Q: The target is a VOC family protein from Cellulosimicrobium, possibly a single domain of it, with the sequence: MTMSVDVVTIDTTDVAVLSAWWAEQTGSRVRPGATTSFAMIDDASGVRIGFRYVADPTPGKNRAHLDLVTDDYEAESVRLQAAGATLVGRYVVDHYAWSTFTDPEGNEFCLSARRD

The binder is a nanobody, numbered sequentially along its chain, that starts as: EVQLQASGGGFVQPGGSLRLSCAASGSTSSIDAMGWFRQAPGKEREFVSAIFLDSSGRSYYADSVKGRFTISRDNSKNTVYLQMNSLRAEDTATYYCAPFYVYSNGENKRYWGQGTQVTVSS

Computed backbone of the complex, before any changes:
Amino acid sequence: MTMSVDVVTIDTTDVAVLSAWWAEQTGSRVRPGATTSFAMIDDASGVRIGFRYVADPTPGKNRAHLDLVTDDYEAESVRLQAAGATLVGRYVVDHYAWSTFTDPEGNEFCLSARRD
Amino acid sequence: EVQLQASGGGFVQPGGSLRLSCAASGSTSSIDAMGWFRQAPGKEREFVSAIFLDSSGRSYYADSVKGRFTISRDNSKNTVYLQMNSLRAEDTATYYCAPFYVYSNGENKRYWGQGTQVTVSS
């Protein structure tokens, strides 16, 4: 008997704003029935991302973050910054390169190019 | 330190045209793209357009301006331009230019200068 990931939940002080932001970046929609306490989106791969209201989220760097891939790394990097993400840094290890951004609430996530 | 100077705003009738300029000075070698944001009174600042400064010259537009605005660049002058055609009342805003970075840690916060005012009214 085992378990599987069903939803990755991000704590937030503003469910409507953060869920809408992530829906836009992932090309998805906020599911019907969203409240000020909770919302959910599905990304293109079918991964579910939840957004749960907390009044006082844990400060500092998030201990877990999303790693996202895109077909045009340069274009997506510019689009994310235009959309309100902040570029933290770019990193290269071996043949992998990625950038780390924060979302509008300061959660770090990584973006890399989809490999062929 | 990068400094961006926006200019070219003014008054125009609906359906009219304006051309904005953004000249960059200072430490410009790390900038990967330049573009425009706008902010109307009482509204959040929003993205308008950006153009890559590399040989590709790829450009991007917000849906609300696509087909009406054209961004271009003159790398010899470190300047980008926004040609705004078919202007509408909803285009009334202060327009700000901004740098974009892909390959460097060039910015953790944006600094919005004075911008240039565009007013579209009859």

Where do they meet?

A: Mainly on a target helix that includes Tyr73, Glu74, Ala75, Ser77, Val78, Gln81 and Ala82, with Asp72 in the preceding loop and Arg90 on a nearby strand. The binder covers it with CDR2, CDR3 and framework residues Phe37, Phe47 and Tyr60. Every structure and binding outcome here is a computational prediction, not a measurement.

Q: Each step modifies the running best, initially the starting design. What does Phe52 to Ile, in CDR2, do?

A: Predicted affinity decreases sharply. Phe52 rests against the target's Glu74, Ala75 and Val78, while the Ile variant has no reliable pose. A smaller, branched side chain probably cannot cover that stretch of helix as a flat ring does.

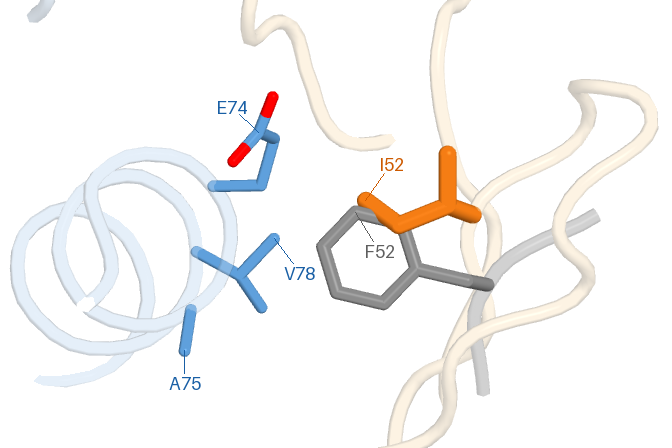
Phe52 to Ile beside target Glu74, Ala75 and Val78, with the old side chain gray, the new one orange and target residues blue. Here and below, any dashes link polar atoms that lie close in one sampled model; the discussion ignores those that don't recur across predictions.

Q: And Phe52 to Leu?

A: It scores far below the running best, with no dependable placement on the target. Leu branches farther from the backbone than Ile but also lacks a ring, suggesting that hydrophobicity alone is insufficient here.

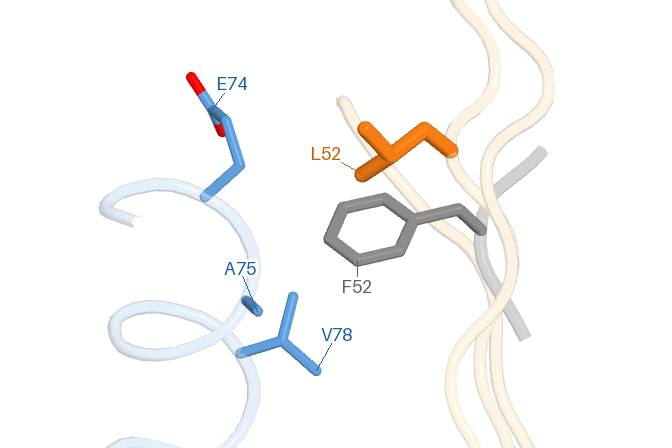
Phe52 to Leu near target Glu74, Ala75 and Val78.

Q: What about Ala33 to Gln, in CDR1?

A: This is predicted to bind much worse. Ala33 only grazes the target's Val78, and the Gln variant's position is uncertain. A longer, polar side chain may fit poorly beside that nonpolar residue.

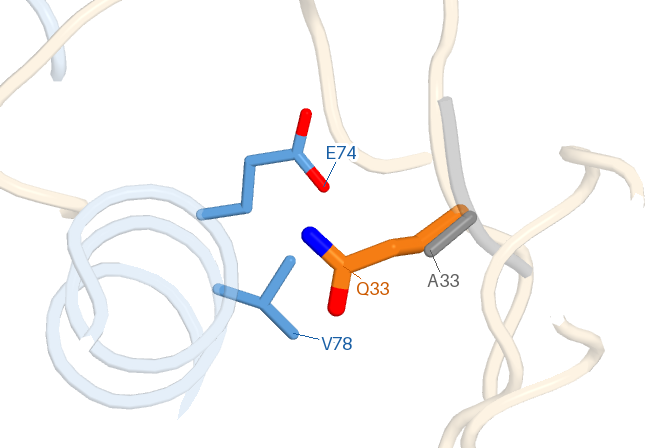
Ala33 to Gln, overlaid on the earlier pose, with target Glu74 and Val78.

Q: How does Val102 to Leu, in CDR3, fare?

A: Predicted affinity decreases. Val102 lies against the target's Tyr73, Glu74 and Ser77. Leu touches Glu74 and Val78 and forms a backbone hydrogen bond to Tyr73, which binder Tyr103 now contacts too. However, binder Tyr101 loses its backbone hydrogen bond to target Gln81, and binder Phe52 and Phe100 leave target Ala75 and Ala82, respectively. Those losses may outweigh the gains.

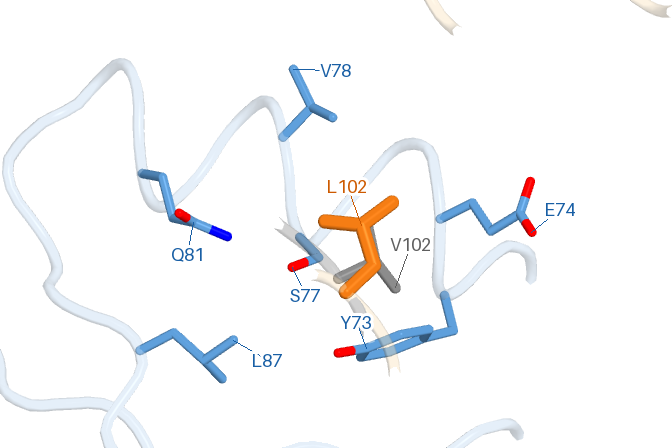
Val102 to Leu among target Tyr73, Glu74, Ser77 and Val78.

Q: What follows from Glu107 to Asp, also in CDR3?

A: Predicted affinity increases, and this becomes the running best. Neither residue touches the target consistently, so the contacts do not explain the gain. Asp keeps the charge on a shorter side chain and might influence the loop's shape.

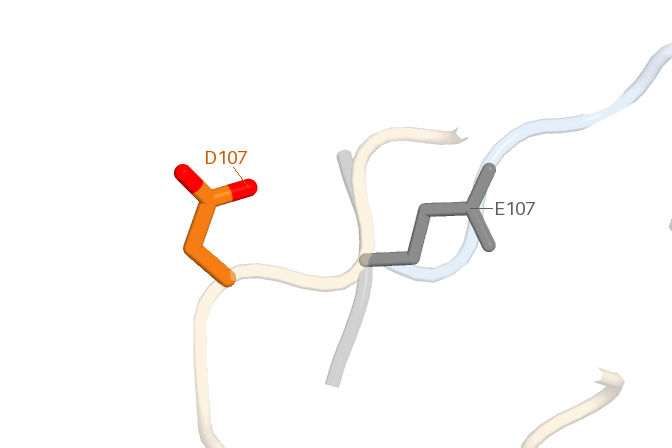
Glu107 to Asp, with the old binder overlaid on the new pose and no target residue near enough to show.

Q: With Asp107 carried forward, what does Tyr103 to Asp do?

A: The variant scores far below the running best. Tyr103, in CDR3, hydrogen-bonds to the target's Glu74 and leans on both Glu74 and Arg90. Asp yields no trustworthy pose, plausibly because it removes the ring and brings negative charge near Glu74.

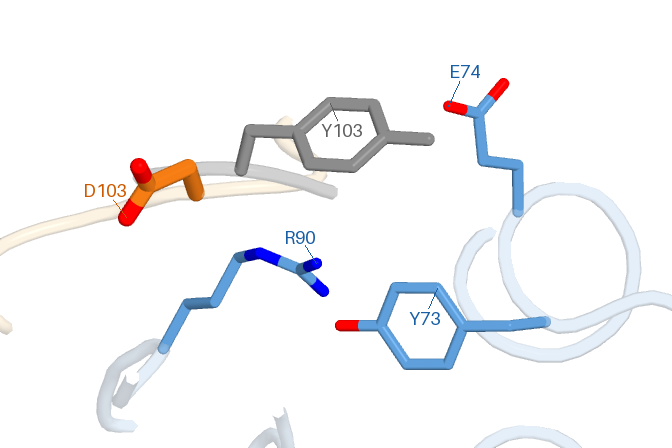
Tyr103 to Asp near target Tyr73, Glu74 and Arg90.

Q: And Ala33 to Leu?

A: It is predicted to bind worse. Leu presses on the target's Val78 where Ala only brushed it, and binder Tyr60, Val102 and Asn105 gain contacts. But binder Arg58 loses its salt bridge to target Asp72, and binder Phe52 leaves target Ala75. Extra bulk may displace CDR2, which would fit Ala outscoring both Leu and Gln.

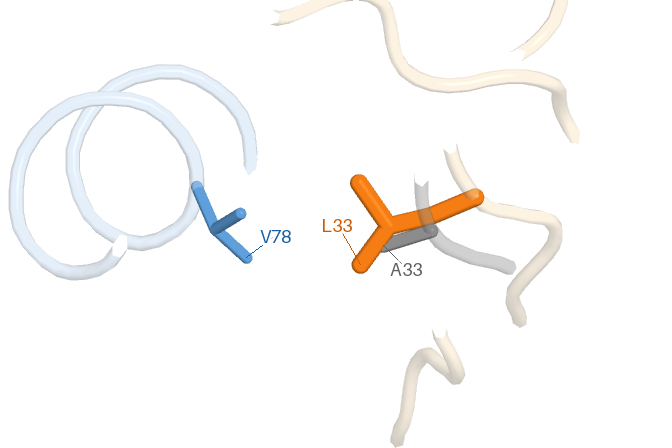
Ala33 to Leu beside target Val78.

Q: What happens with Val102 to Lys?

A: Predicted affinity decreases steeply, and no convincing pose emerges. Although the target's Glu74 offers an opposite charge, Val sits closely against the helix, where partly burying a charged, flexible side chain is probably costly.

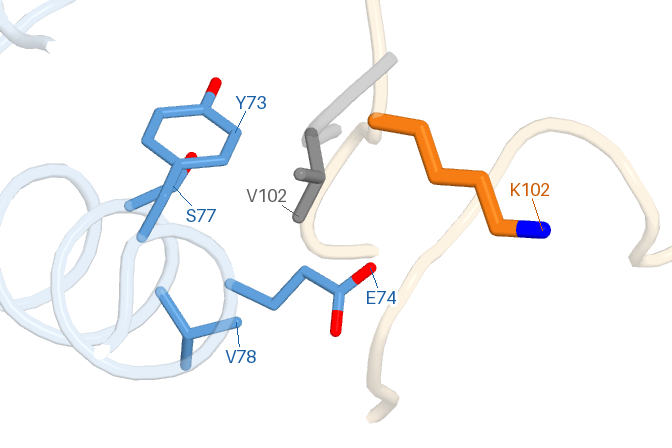
Val102 to Lys near target Tyr73, Glu74, Ser77 and Val78.

Q: How about Tyr103 to Phe?

A: That scores below the running best. The ring still meets the target's Glu74, but the hydrogen bond to it and the contact with Arg90 disappear. Since only the hydroxyl is removed, that group appears to help anchor the ring.

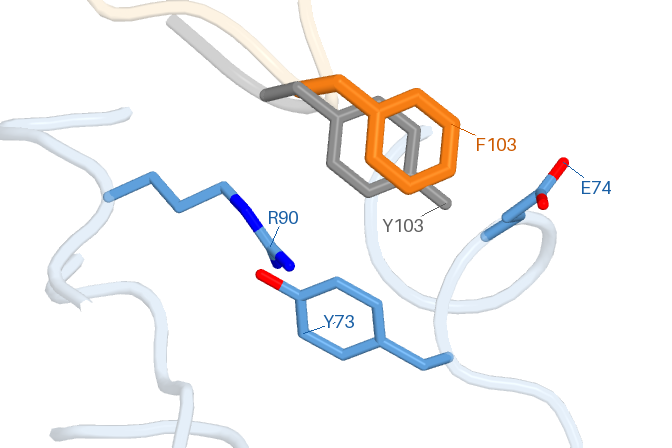
Tyr103 to Phe with target Tyr73, Glu74 and Arg90.

Q: What does Asp54 to Gly, in CDR2, bring?

A: Predicted affinity decreases. Asp54 sits near the target's like-charged Glu74, whereas Gly has no lasting contact. Binder Tyr60 gains target Val78, and binder Tyr103 trades target Arg90 for Tyr73. Any relief from repulsion may be outweighed by that rearrangement or by a more flexible CDR2.

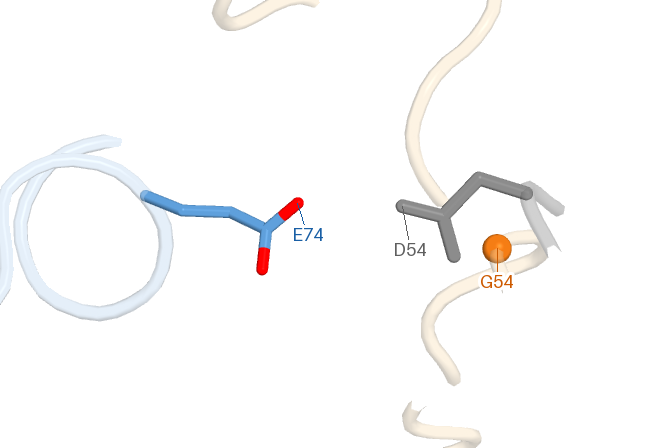
Asp54 to Gly near target Glu74.

Q: And Tyr103 to Arg?

A: This is predicted to bind far worse. Arg touches the target's Glu74 and forms a salt bridge with it, but contact with Arg90 goes, and binder Val102 leaves target Tyr73. The charge pair apparently cannot substitute for the ring, perhaps partly because Arg90 is also positive.

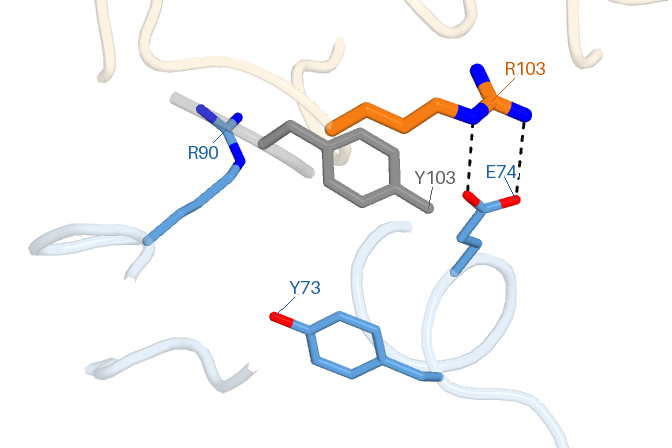
Tyr103 to Arg with target Tyr73, Glu74 and Arg90.

Q: What is the effect of Phe100 to Glu, in CDR3?

A: A large decrease in predicted affinity. Phe100 covers the target's Val78, Gln81 and Ala82, while the Glu variant cannot be placed with confidence. This largely nonpolar patch offers no positive partner for a carboxylate, a likely reason.

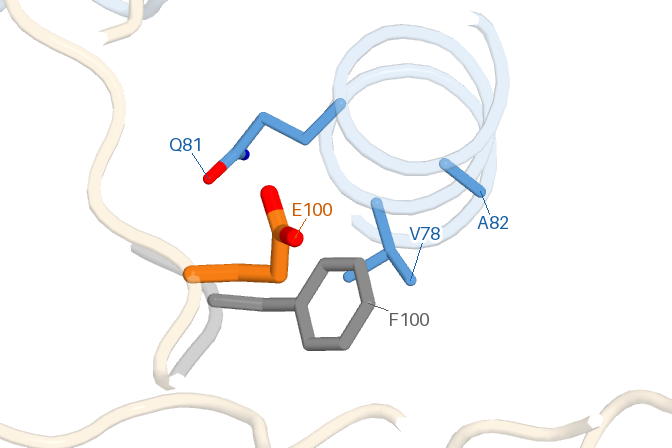
Phe100 to Glu, overlaid on the earlier pose, with target Val78, Gln81 and Ala82.

Q: How does Arg110 to Leu, later in CDR3, compare?

A: It scores far below the running best. Arg110 hydrogen-bonds to the backbone of the target's Gln81. The Leu side chain cannot donate that bond and only skims Gln81 and Ala82, so a long hydrogen-bond donor seems valuable here.

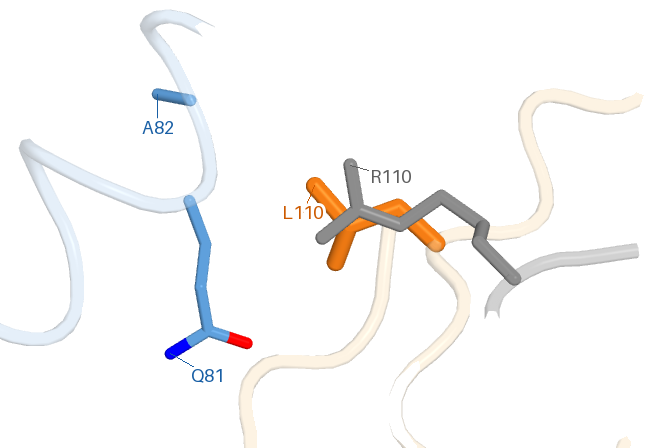
Arg110 to Leu beside target Gln81 and Ala82.

Q: What about Phe52 to Tyr?

A: Predicted affinity decreases greatly, with no credible pose. The ring remains, but its added hydroxyl may lack room or a partner against the target's Glu74, Ala75 and Val78. Together with Ile and Leu, this suggests a close fit specific to Phe.

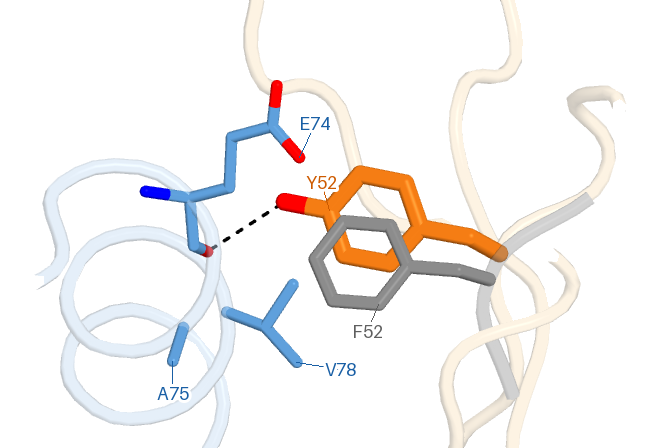
Phe52 to Tyr near target Glu74, Ala75 and Val78.

Q: And Val102 to Phe?

A: This is predicted to bind better and becomes the running best. Phe keeps Val's contacts with the target's Glu74 and Ser77, extends to Val78 and makes a backbone hydrogen bond to Tyr73. Binder Tyr60, Tyr103 and Arg110 gain packing against target Val78, Tyr73 and Gln81, respectively, though binder Phe52 leaves target Ala75.

Leu made the same backbone bond, so that alone cannot explain the result. The ring probably suits the helix better, retaining Ser77 and sparing the bond from binder Tyr101 to target Gln81.

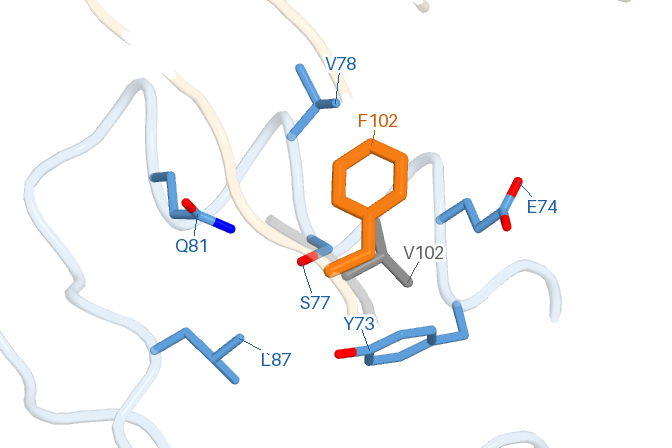
Val102 to Phe among target Tyr73, Glu74, Ser77 and Val78.

Q: Now with Asp107 and Phe102 in place, what does Phe102 to Thr do?

A: It scores far below the running best and has no well-defined pose. Small, polar Thr presumably cannot reproduce the ring's coverage of the target's Glu74, Ser77 and Val78.

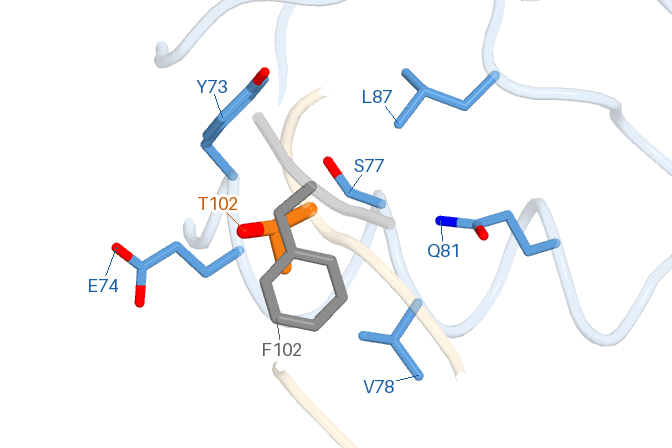
Phe102 to Thr near target Tyr73, Glu74, Ser77 and Val78.

Q: What comes of Lys109 to Pro, in CDR3?

A: Predicted affinity decreases sharply, leaving the pose uncertain. Lys109 makes only a glancing contact with the target's Thr86, which hardly explains so large a change. Pro restricts the backbone and removes its amide hydrogen, so it may distort the loop.

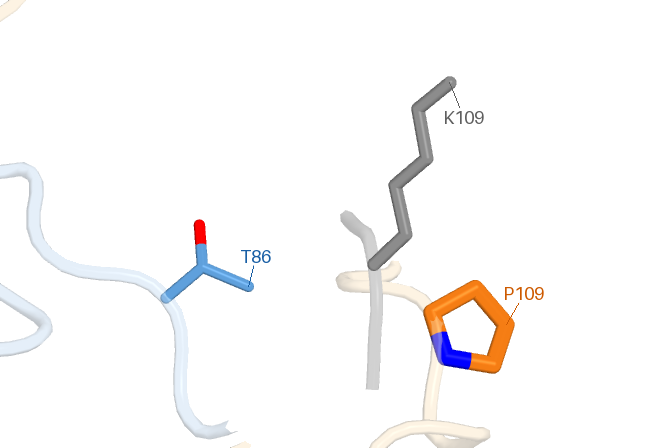
Lys109 to Pro near target Thr86.

Q: How does Tyr103 to Arg fare alongside Phe102?

A: Again it is predicted to bind much worse, this time without a reliable pose. Here Tyr103 nestles against the target's Tyr73, Glu74 and Arg90 while hydrogen-bonding to Glu74. Flexible, charged Arg seems unable to fill that role beside either Val102 or Phe102.

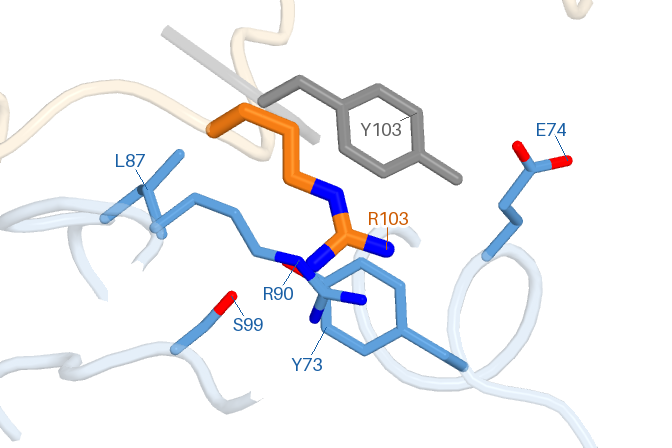
Tyr103 to Arg, overlaid on the earlier pose, with target Tyr73, Glu74 and Arg90.

Q: And Arg110 to Glu?

A: The replacement scores below the running best. Arg lies against the target's Gln81 and hydrogen-bonds to its backbone, while Glu holds no regular contact. The pose shifts: binder Phe47 gains target Val78 and Gln81, and binder Tyr60 reaches target Arg79, but binder Phe37 and Phe100 lose target Ala82 and Gln81, respectively. As with Leu, the missing donor is a plausible cause.

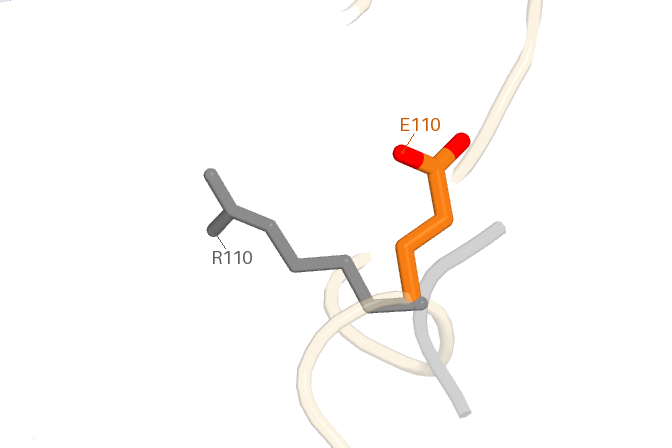
Arg110 to Glu, with the old binder overlaid on the new pose and no target residue near enough to show.

Q: Which design is best overall?

A: The one combining Glu107 to Asp and Val102 to Phe. It scores far above the start, with moderate confidence in its predicted interface. Its sequence is: EVQLQASGGGFVQPGGSLRLSCAASGSTSSIDAMGWFRQAPGKEREFVSAIFLDSSGRSYYADSVKGRFTISRDNSKNTVYLQMNSLRAEDTATYYCAPFYFYSNGDNKRYWGQGTQVTVSS

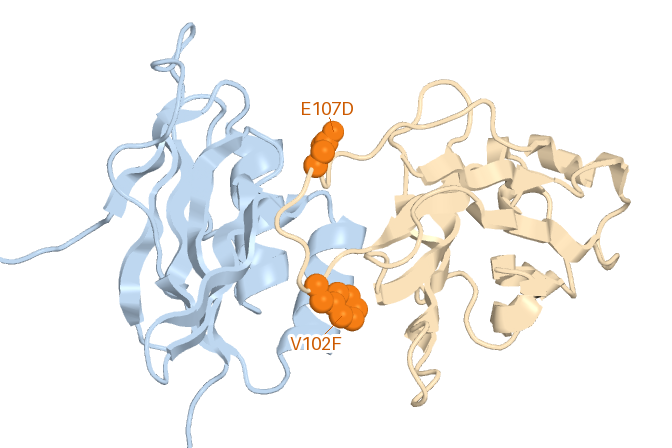
The whole final complex, with the target pale blue, the binder pale orange and side chains that differ from the start as orange spheres.

Q: What does this target want from a binder?

A: The predictions favor aromatic coverage of its helix: binder Phe52 on target Glu74 and Val78, binder Phe100 on target Val78, Gln81 and Ala82, and binder Phe102 on target Glu74, Ser77 and Val78. Binder position 103 favors Tyr, offering both a ring and a hydrogen bond to target Glu74, and position 110 favors Arg, reaching the backbone of target Gln81.

The binder's framework aromatics, its Arg58 salt bridge to target Asp72, and hydrogen bonds from its Tyr101, Asn105 and Asn108 complete the modelled interface, though no step tests them directly.

Elsewhere in the binder, the predictions favor small Ala at 33 and Asp at 54 and 107. They disfavor Ile, Leu or Tyr at 52, charged residues at 100, 102 or 103, and Pro at 109. Adding a contact or removing a like-charge pair does not by itself increase predicted affinity, so each replacement needs judging by what the whole interface keeps.